Antibody Fv variants against the FMN reductase RutF

The target was RutF, an NADH-dependent FMN reductase from Pseudomonadota. The modelled site combined helices, loops and strands, with exposed hydrophobic side chains alongside charged ones.

Target sequence: MTGPAKPQMASDAFRLGMRRLAGAVCLVTTSENRQDAGLVATAVSSVSAEPPTLLVCVNRSASAWPVIERFGVFCVSVLGHAALPLVGQFSAPDRRDERFSTGSWQRLGGGAPVPEGALAVFDCAVAQIVPWHSHAIILGAVREVTLTEGADVPLLYMDRGFHRLAALPA

Starting Fv: VH: QVQLVQSGAEVKKPGASVKVSCKASGYTFTYVDMHWVRQAPGQGLEWMGRIVPQSGITKYAPRLQDRVTMTRDTSTSTVYMELSSLRSEDTAVYYCARYFGVPSSGFYWGQGTTVTVSS VL: DVVMTQSPLSLPVTLGQPASISCKSSQSLLSDDGIIFLNWFQQRPGQSPRRLIYEASNRDSGVPDRFSGSGSGTDFTLKISRVEAEDVGVYYCMQYLQSPYTFGQGTRLEIK

A model of the two together, with the target as the first chain:
């Protein structure tokens, strides 16, 4: 059973509005028996500190979606500016076989590959999945957090472009 | 501002090789793939391949993969395309093009390098 | 290889009138991640190509709003709502879902 089509008139205004919402660029990764998958995401949010919970919104057509759904584990890595080439790597379909062979990776207890130098890494178990048309909201119970001290600045996405954070003057 | 400046026109004989350079400026060179596209006189565009400047990893069009080599020099922000065993049908304008994947912040082309292969 | 077929190959248009260019791919350009990997390029006489449209429907920076792209799956259209003199040139669609990346044959737009 398919859900109703979205109204066409609202879609352009919605896209334009969402382009003004700055988002931290994250990498969402998972693994099934050393078969690694991942996607770039900005739809990541804290949900609760007690218990520690985040959410990520994932297009259900993404290659990582069935792996997350089946194996119930994933990592969220908050990316710095130096990771911009990694974003390009994950955005190009013809580089799927190259995604995890370039750059420096490590694995946390859940088995998912995470990029070295990420500002923060959240190792998650799926707590709940809320499907919504083409997407799913995935609630992740956070099992472990890794922080990288002296890290670069967060990589931001806004208005179809990538940005670096700068502190406001005092 | 992003700028791609290519080396000058070349005239070559069949069987020779040509090496075209593309110097990038106005962005971080290692962050964005570099592609090569050629256009024979009066014809359409043909993708030749691309290089990932960070790693040097390449992918070439199968028609050309025996004859094309792409390299880069990160210290000069320059990509090179070398085509060997030249034939008259390799006469074309050769473009480098910077392409950042989806979502993209821009797509930029060099000015083109005319390579003429004549006996 | 993904074959890209444009029609028409020659498009004479009266100034101020609309123009429409079709591009068909031999397979779907929708990726696993839900993204359509189709660009439109314009090449004015004697110039390098310039991208007009990415992801089938998004205008690139600095492209006038008289240009629009649409389509899904295998069928794509570039429209110019009112043709101006500077629109003369050759227009190409390109798929970049899989290597080798491939272009349509080009559509030459000319003013009658």
């Amino acid at each position: 059973m398919t859900g109703p089509a979205k109204p066409q008139m609202a879609s352009d205004a919605f896209r334009l509005g969402m382009r003004r919402l700055a988002g931290a660029v994250c990498l969402v990764t998972t693994s099934e028996n050393r078969q690694d998958a991942g996607l770039v995401a900005t739809a990541v949010s804290s949900v609760s500190a007690e218990p520690p919970t985040l959410l990520v919104c994932v297009n259900r057509s993404a290659s990582a979606w069935p792996v997350i759904e089946r194996f119930g584990v994933f990592c969220v890595s908050v990316l710095g500016h130096a990771a911009l080439p990694l974003v390009g790597q994950f955005s190009a379909p013809d580089r799927r076989d190259e995604r995890f062979s370039t750059g420096s990776w490590q694995r946390l207890g859940g088995g998912a590959p995470v990029p070295e130098g990420a500002l923060a890494v959240f190792d998650c178990a799926v707590a709940q999945i809320v499907p919504w048309h083409s997407h799913a909201i995935i609630l992740g119970a956070v099992r472990e957090v890794t922080l990288t001290e002296g890290a670069d600045v967060p990589l931001l996405y806004m208005d179809r472009g990538f940005h670096r954070l700068a502190a406001l003057p005092a | 501002q992003v700028q791609l400046v290519q080396s000058g026109a070349e005239v070559k004989k069949p069987g020779a090789s040509v090496k075209v350079s593309c110097k990038a400026s106005g962005y971080t060179f290692t962050y964005v793939d570099m592609h090569w596209v050629r256009q024979a006189p009066g014809q359409g565009l043909e993708w030749m391949g691309r290089i990932v400047p960070q790693s040097g990893i390449t992918k070439y069009a199968p028609r050309l993969q025996d004859r094309v080599t792409m390299t880069r020099d990160t210290s000069t922000s320059t990509v090179y395309m070398e085509l060997s065993s030249l034939r008259s049908e390799d006469t074309a304008v050769y473009y480098c093009a910077r392409y950042f994947g989806v979502p993209s912040s821009g797509f930029y082309w060099g000015q083109g390098t005319t390579v003429t292969v004549s006996s | 290889d993904v074959v890209m077929t444009q029609s028409p190959l020659s498009l004479p248009v009266t100034l101020g009138q609309p123009a429409s260019i079709s591009c068909k791919s031999s397979q779907s350009l929708l990726s696993d991640d839900g993204i359509i990997f189709l660009n439109w390029f314009q090449q004015r006489p004697g110039q390098s190509p310039r991208r007009l449209i990415y992801e089938a429907s998004n205008r690139d920076s600095g492209v006038p709003d008289r240009f629009s792209g649409s389509g899904s799956g295998t069928d794509f259209t570039l429209k110019i709502s009112r043709v101006e003199a500077e629109d003369v040139g050759v227009y190409y669609c390109m798929q970049y879902l899989q290597s080798p990346y491939t272009f349509g044959q080009g559509t030459r737009l000319e003013i009658k």

All structures and outcomes were computed, and none was tested experimentally. Numbering is sequential along each chain and follows no antibody scheme.

In the starting model, heavy Y31, Q54 and F100 covered the target surface around L84, P85 and G88, while heavy D33 and R50 formed salt bridges with target R95 and E98, respectively. The light chain met target S61, P93, D94, R96 and R160. Each round was compared with the reference, the best design up to that point, and mutations were carried forward only where stated.

In round 1, heavy D33->Y/light L97->H scored far below the starting design. Heavy D33 had paired with target R95, and light L97 had rested against target P93. Tyrosine removed a complementary charge and histidine made a hydrophobic contact more polar. Either could have mattered, but the variant could not be placed reliably on the target.

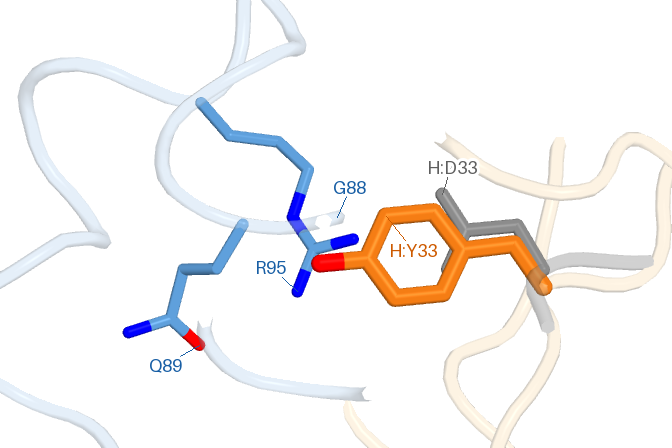
Heavy D33->Y overlaid on the reference pose near target G88, Q89 and R95, with the old side chain gray, the new one orange and target residues blue. These views use one predicted model apiece and draw its polar contacts as dashes; some don't hold up in repeat predictions, and the text doesn't count them.

In round 2, heavy Y31->V/heavy V52->Q was predicted to be tolerated, with no clear gain. Valine kept the tyrosine's contacts with target L84 and P85, suggesting that a ring was unnecessary there. Glutamine only grazed target R95, against which heavy V52 had packed, although new polar contacts elsewhere may have compensated.

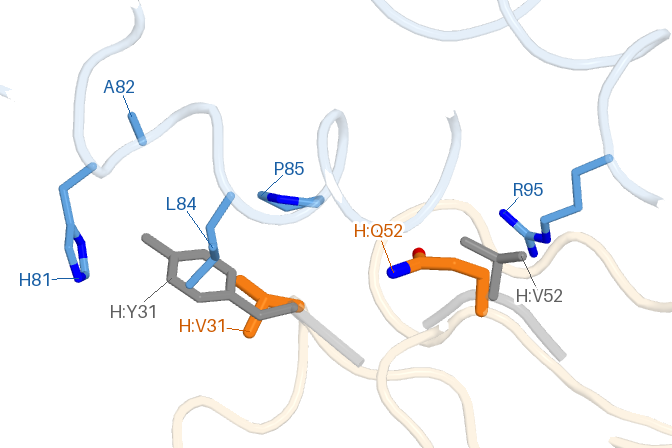
Heavy Y31->V/heavy V52->Q with target L84, P85 and R95.

Round 3 combined heavy V102->P/light D32->R, and predicted affinity was far lower. No dependable binding geometry emerged. Light D32 had formed a salt bridge with target R96, so arginine plausibly introduced repulsion. Heavy V102 had made little contact, but proline could have distorted CDR-H3.

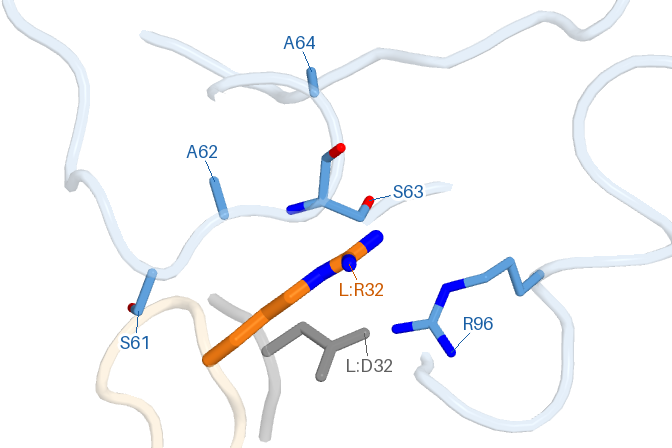
Light D32->R overlaid on the reference pose near target S61, A62 and R96.

In round 4, heavy Y31->D/light F37->W was predicted to strengthen binding and became the reference. The larger tryptophan ring kept target P93 and also reached S91, a possible source of the gain. Heavy D31 retained target L84 but not P85, and light D32 lost its salt bridge. Neither mutation was tested alone.

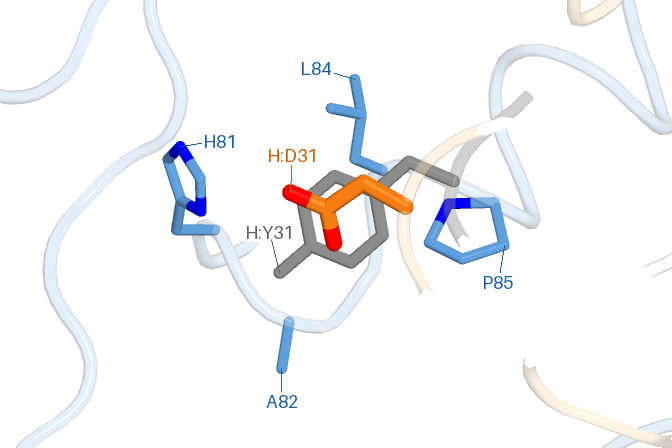
Heavy Y31->D beside target L84 and P85.

Light L97->R/light S99->Y, in round 5, was predicted to be severely damaging. The leucine had contacted target P93, and the serine had hydrogen-bonded to target D94. Bulkier side chains may not have fitted against this loop, though the model was too uncertain to show their contacts.

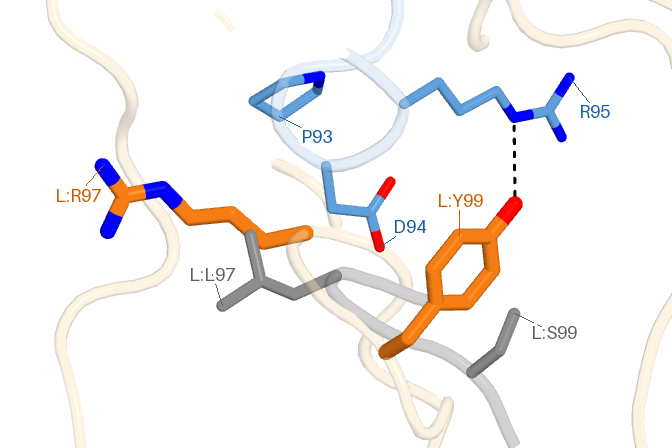
Light L97->R/light S99->Y with target P93, D94 and R95.

In round 6, heavy F100->V/light W37->F scored far below the reference and gave no trustworthy complex. Heavy F100 had lain against target L84, G88 and F162, a span probably too wide for valine. Because the starting design had accommodated light F37, the heavy mutation was the likelier cause.

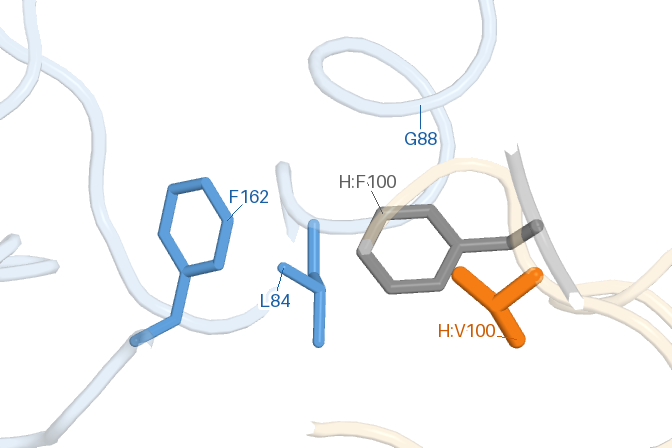
Heavy F100->V with target L84, G88 and F162.

Round 7 introduced heavy S104->Y/light W37->M, which was predicted to weaken binding. Tyrosine extended the serine's contact with target R160 to G161 and F162, whereas methionine kept target P93 but lost S91. Light D32 regained its salt bridge but lost its hydrogen bond to target S61. The added packing apparently did not offset the losses.

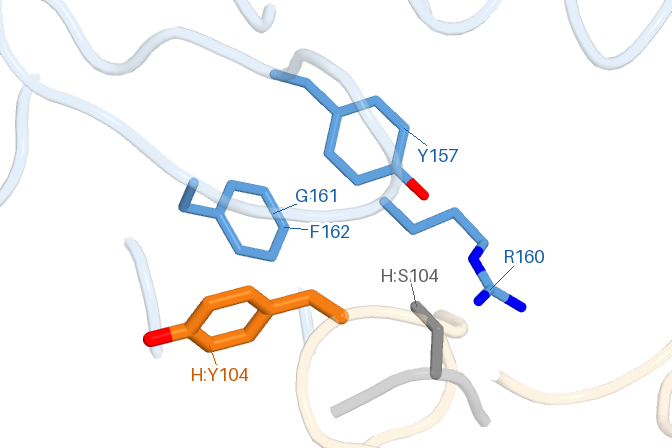
Heavy S104->Y near target Y157, R160, G161 and F162.

With heavy D31->N/light Y101->S in round 8, predicted affinity was essentially unchanged. Asparagine touched target P85 as well as L84, while light positions 99 and 101 both lost their hydrogen bonds to target D94. Those bonds were either dispensable or balanced by the added heavy-chain packing.

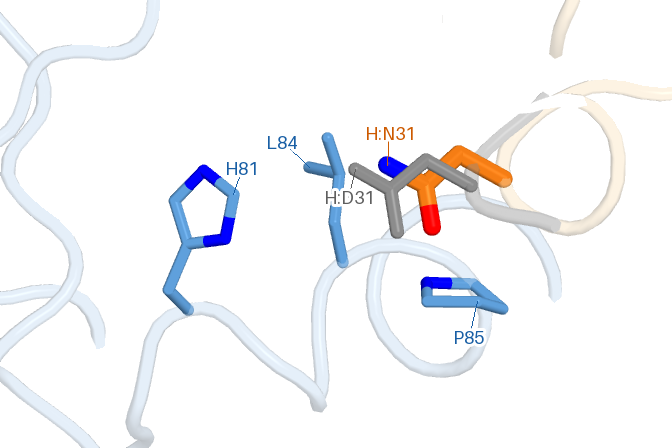
Heavy D31->N beside target H81, L84 and P85.

In round 9, light S31->F was predicted to be advantageous and was carried forward. Serine had scarcely reached target P93, whereas phenylalanine lay against both P93 and R96, and the salt bridge from light D32 to target R96 returned. Aromatic rings pack well against proline and arginine, which probably explained the benefit of this single mutation.

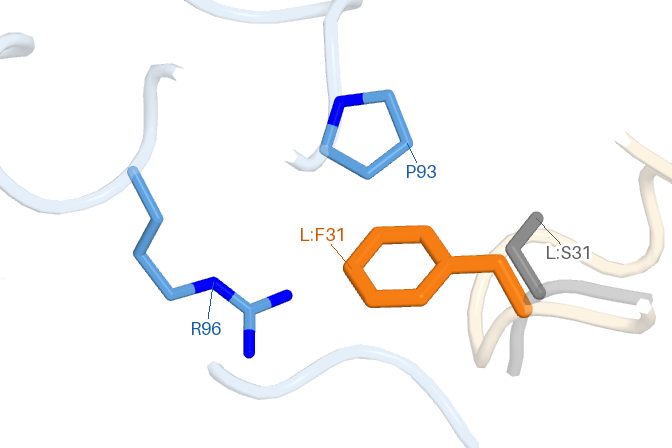
Light S31->F with target P93 and R96.

Heavy F100->N/light F31->N lowered predicted affinity in round 10. Heavy N100 gave up packing against target L84, V87 and F162 and only brushed G88. Light N31 kept target P93 but lost R96. Small polar amides thus appeared to be poor substitutes for the rings, although their separate costs were unresolved.

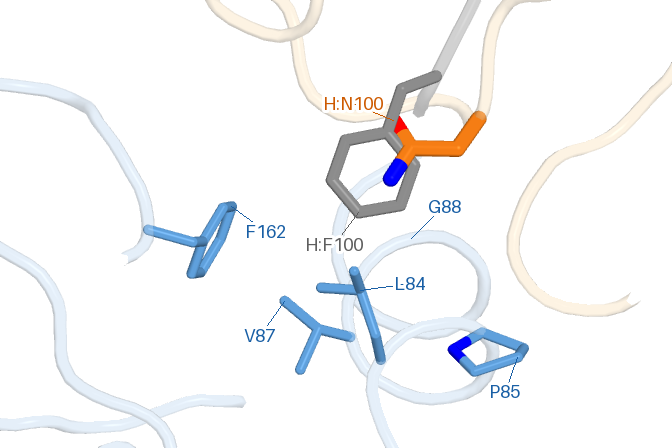
Heavy F100->N with target L84, V87, G88 and F162.

In round 11, heavy S55->T/light Y54->R was predicted to weaken binding greatly. Threonine made fuller contact with target T102, but the hydrogen bond from framework residue light Y54 to target R160 disappeared, as did packing between heavy R50 and target R95. Placing one arginine near another was a plausible cause.

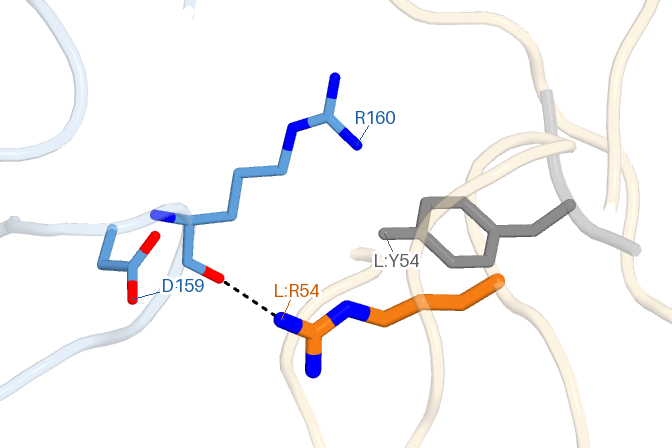
Light Y54->R near target D159 and R160.

Round 12 tested heavy T30->K, which scored about level with the reference. Both side chains only skimmed target P85, consistent with a peripheral position where added length and charge mattered little.

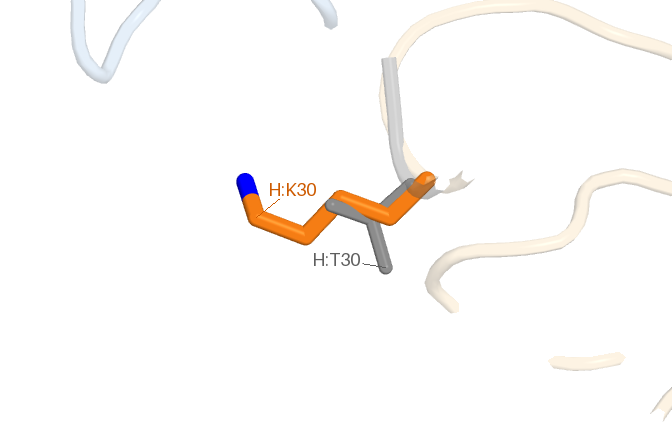
Heavy T30->K, with no target residue near enough to be drawn.

In round 13, heavy V52->I/light D32->F was predicted to be damaging. Isoleucine gained packing against target R95 and E98, but heavy D31 and Q54 lost target L84 and P85. Phenylalanine covered target N59, S61 and A62 without the aspartate's hydrogen bond to S61 or salt bridge to R96. As in round 3, the acid may have been hard to replace.

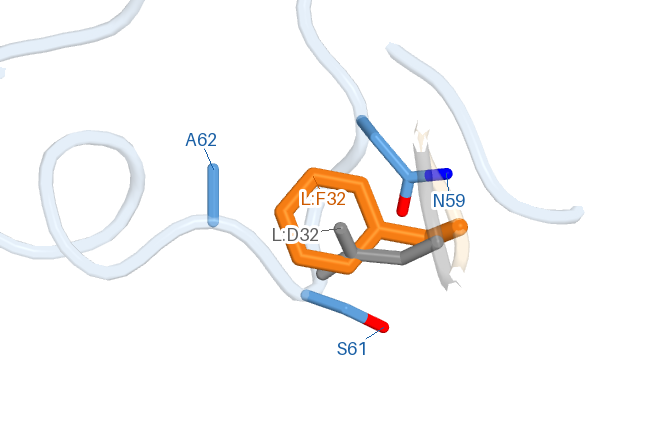
Light D32->F near target N59, S61 and A62, with the reference overlaid on the variant's pose.

Heavy G101->V, in round 14, was predicted to be tolerated without benefit. Valine packed against target G88, S91 and A92, which glycine had hardly touched. However, heavy F100 lost target V87 and light W37 lost target S91, so the changes may have cancelled.

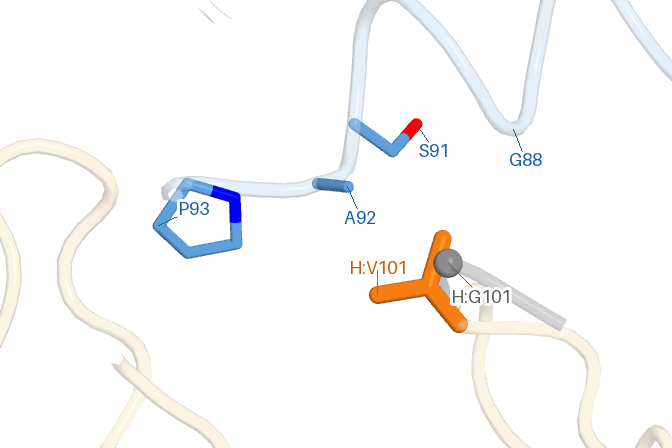
Heavy G101->V with target G88, S91 and A92.

In round 15, heavy V32->Y scored above the reference and replaced it. Valine had made no consistent contact, whereas the longer tyrosine reached target L84. Covering this leucine seemed to outweigh the loss of contacts from heavy F100 to target V87 and from light W37 to target S91.

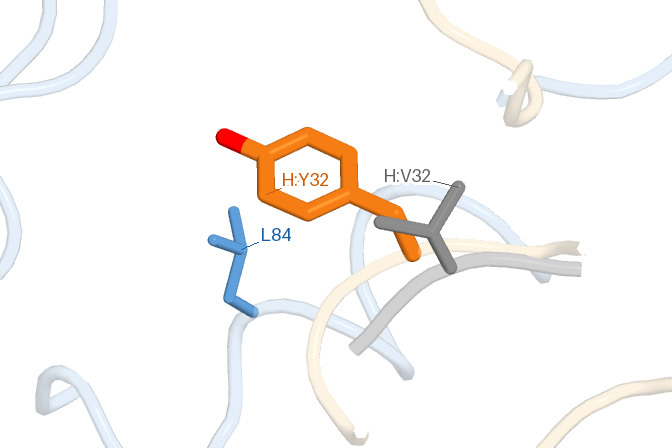
Heavy V32->Y beside target L84.

Round 16 brought light N58->E/light Y96->N, and predicted affinity was higher, so both were kept. Glutamate replaced a hydrogen bond to target R160 with salt bridges to both R19 and R160, and light Y54 gained packing against the latter. Light N96 lightly touched target P93, where tyrosine had made no stable contact. Charge pairing was the more evident explanation, but it was not isolated.

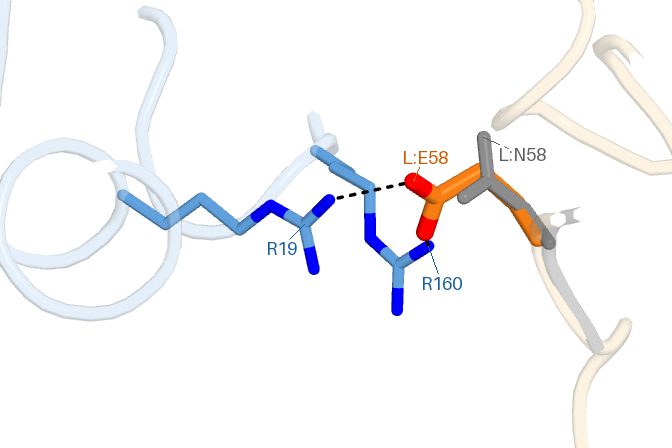
Light N58->E with target R19 and R160.

In round 17, heavy G101->T scored below the reference. Unlike glycine, threonine hydrogen-bonded to the backbone of target G88 and packed against A92, and further contacts appeared elsewhere. These gains did not explain the decline.

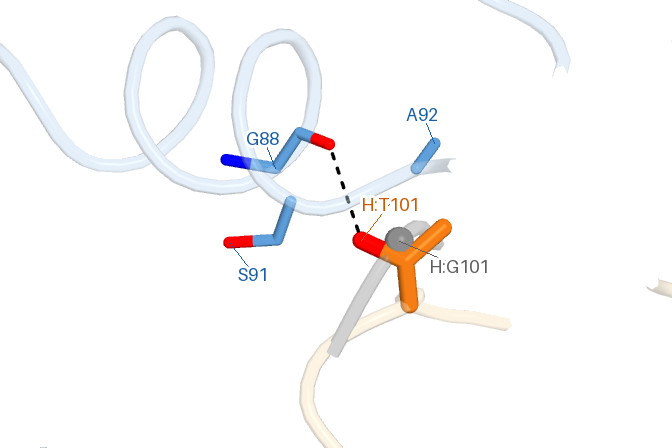
Heavy G101->T with target G88, S91 and A92.

The best design was that of round 16, which scored far above the start and had a confidently modelled interface. It carried heavy Y31->D/V32->Y and light S31->F/F37->W/N58->E/Y96->N.

Final Fv: VH: QVQLVQSGAEVKKPGASVKVSCKASGYTFTDYDMHWVRQAPGQGLEWMGRIVPQSGITKYAPRLQDRVTMTRDTSTSTVYMELSSLRSEDTAVYYCARYFGVPSSGFYWGQGTTVTVSS VL: DVVMTQSPLSLPVTLGQPASISCKSSQSLLFDDGIIWLNWFQQRPGQSPRRLIYEASERDSGVPDRFSGSGSGTDFTLKISRVEAEDVGVYYCMQNLQSPYTFGQGTRLEIK

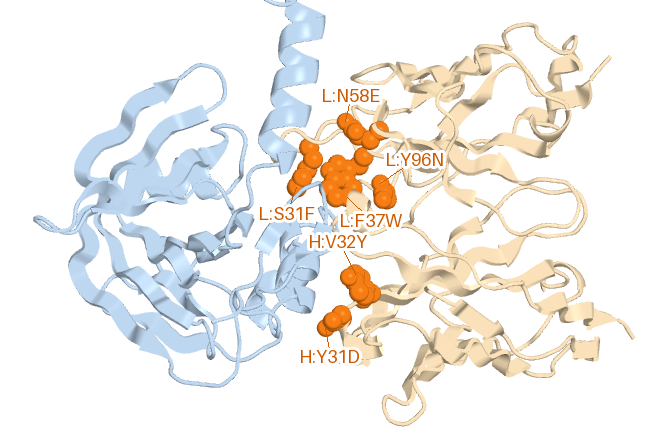
The final complex, with the target pale blue, the binder pale orange and side chains that differ from the start as orange spheres.

Overall, the predictions favored aromatic side chains on two target patches: heavy Y32 and F100 around L84, and light F31 and W37 around P93. Of these, heavy Y32 and light F31 were supported by single mutations. The predictions also favored acids facing the target's arginines, with heavy D33 at R95, light D32 at R96 and light E58 at R19 and R160, although this evidence came from paired mutations. Heavy positions 30 and 31 were permissive.

The changes to avoid, again judged mostly from pairs, were removing those acids, shrinking the aromatic residues, placing arginine near target R96 or R160, and putting bulkier side chains at light L97 and S99. At heavy position 101, neither valine nor threonine improved on glycine, so added contacts alone did not ensure higher predicted affinity.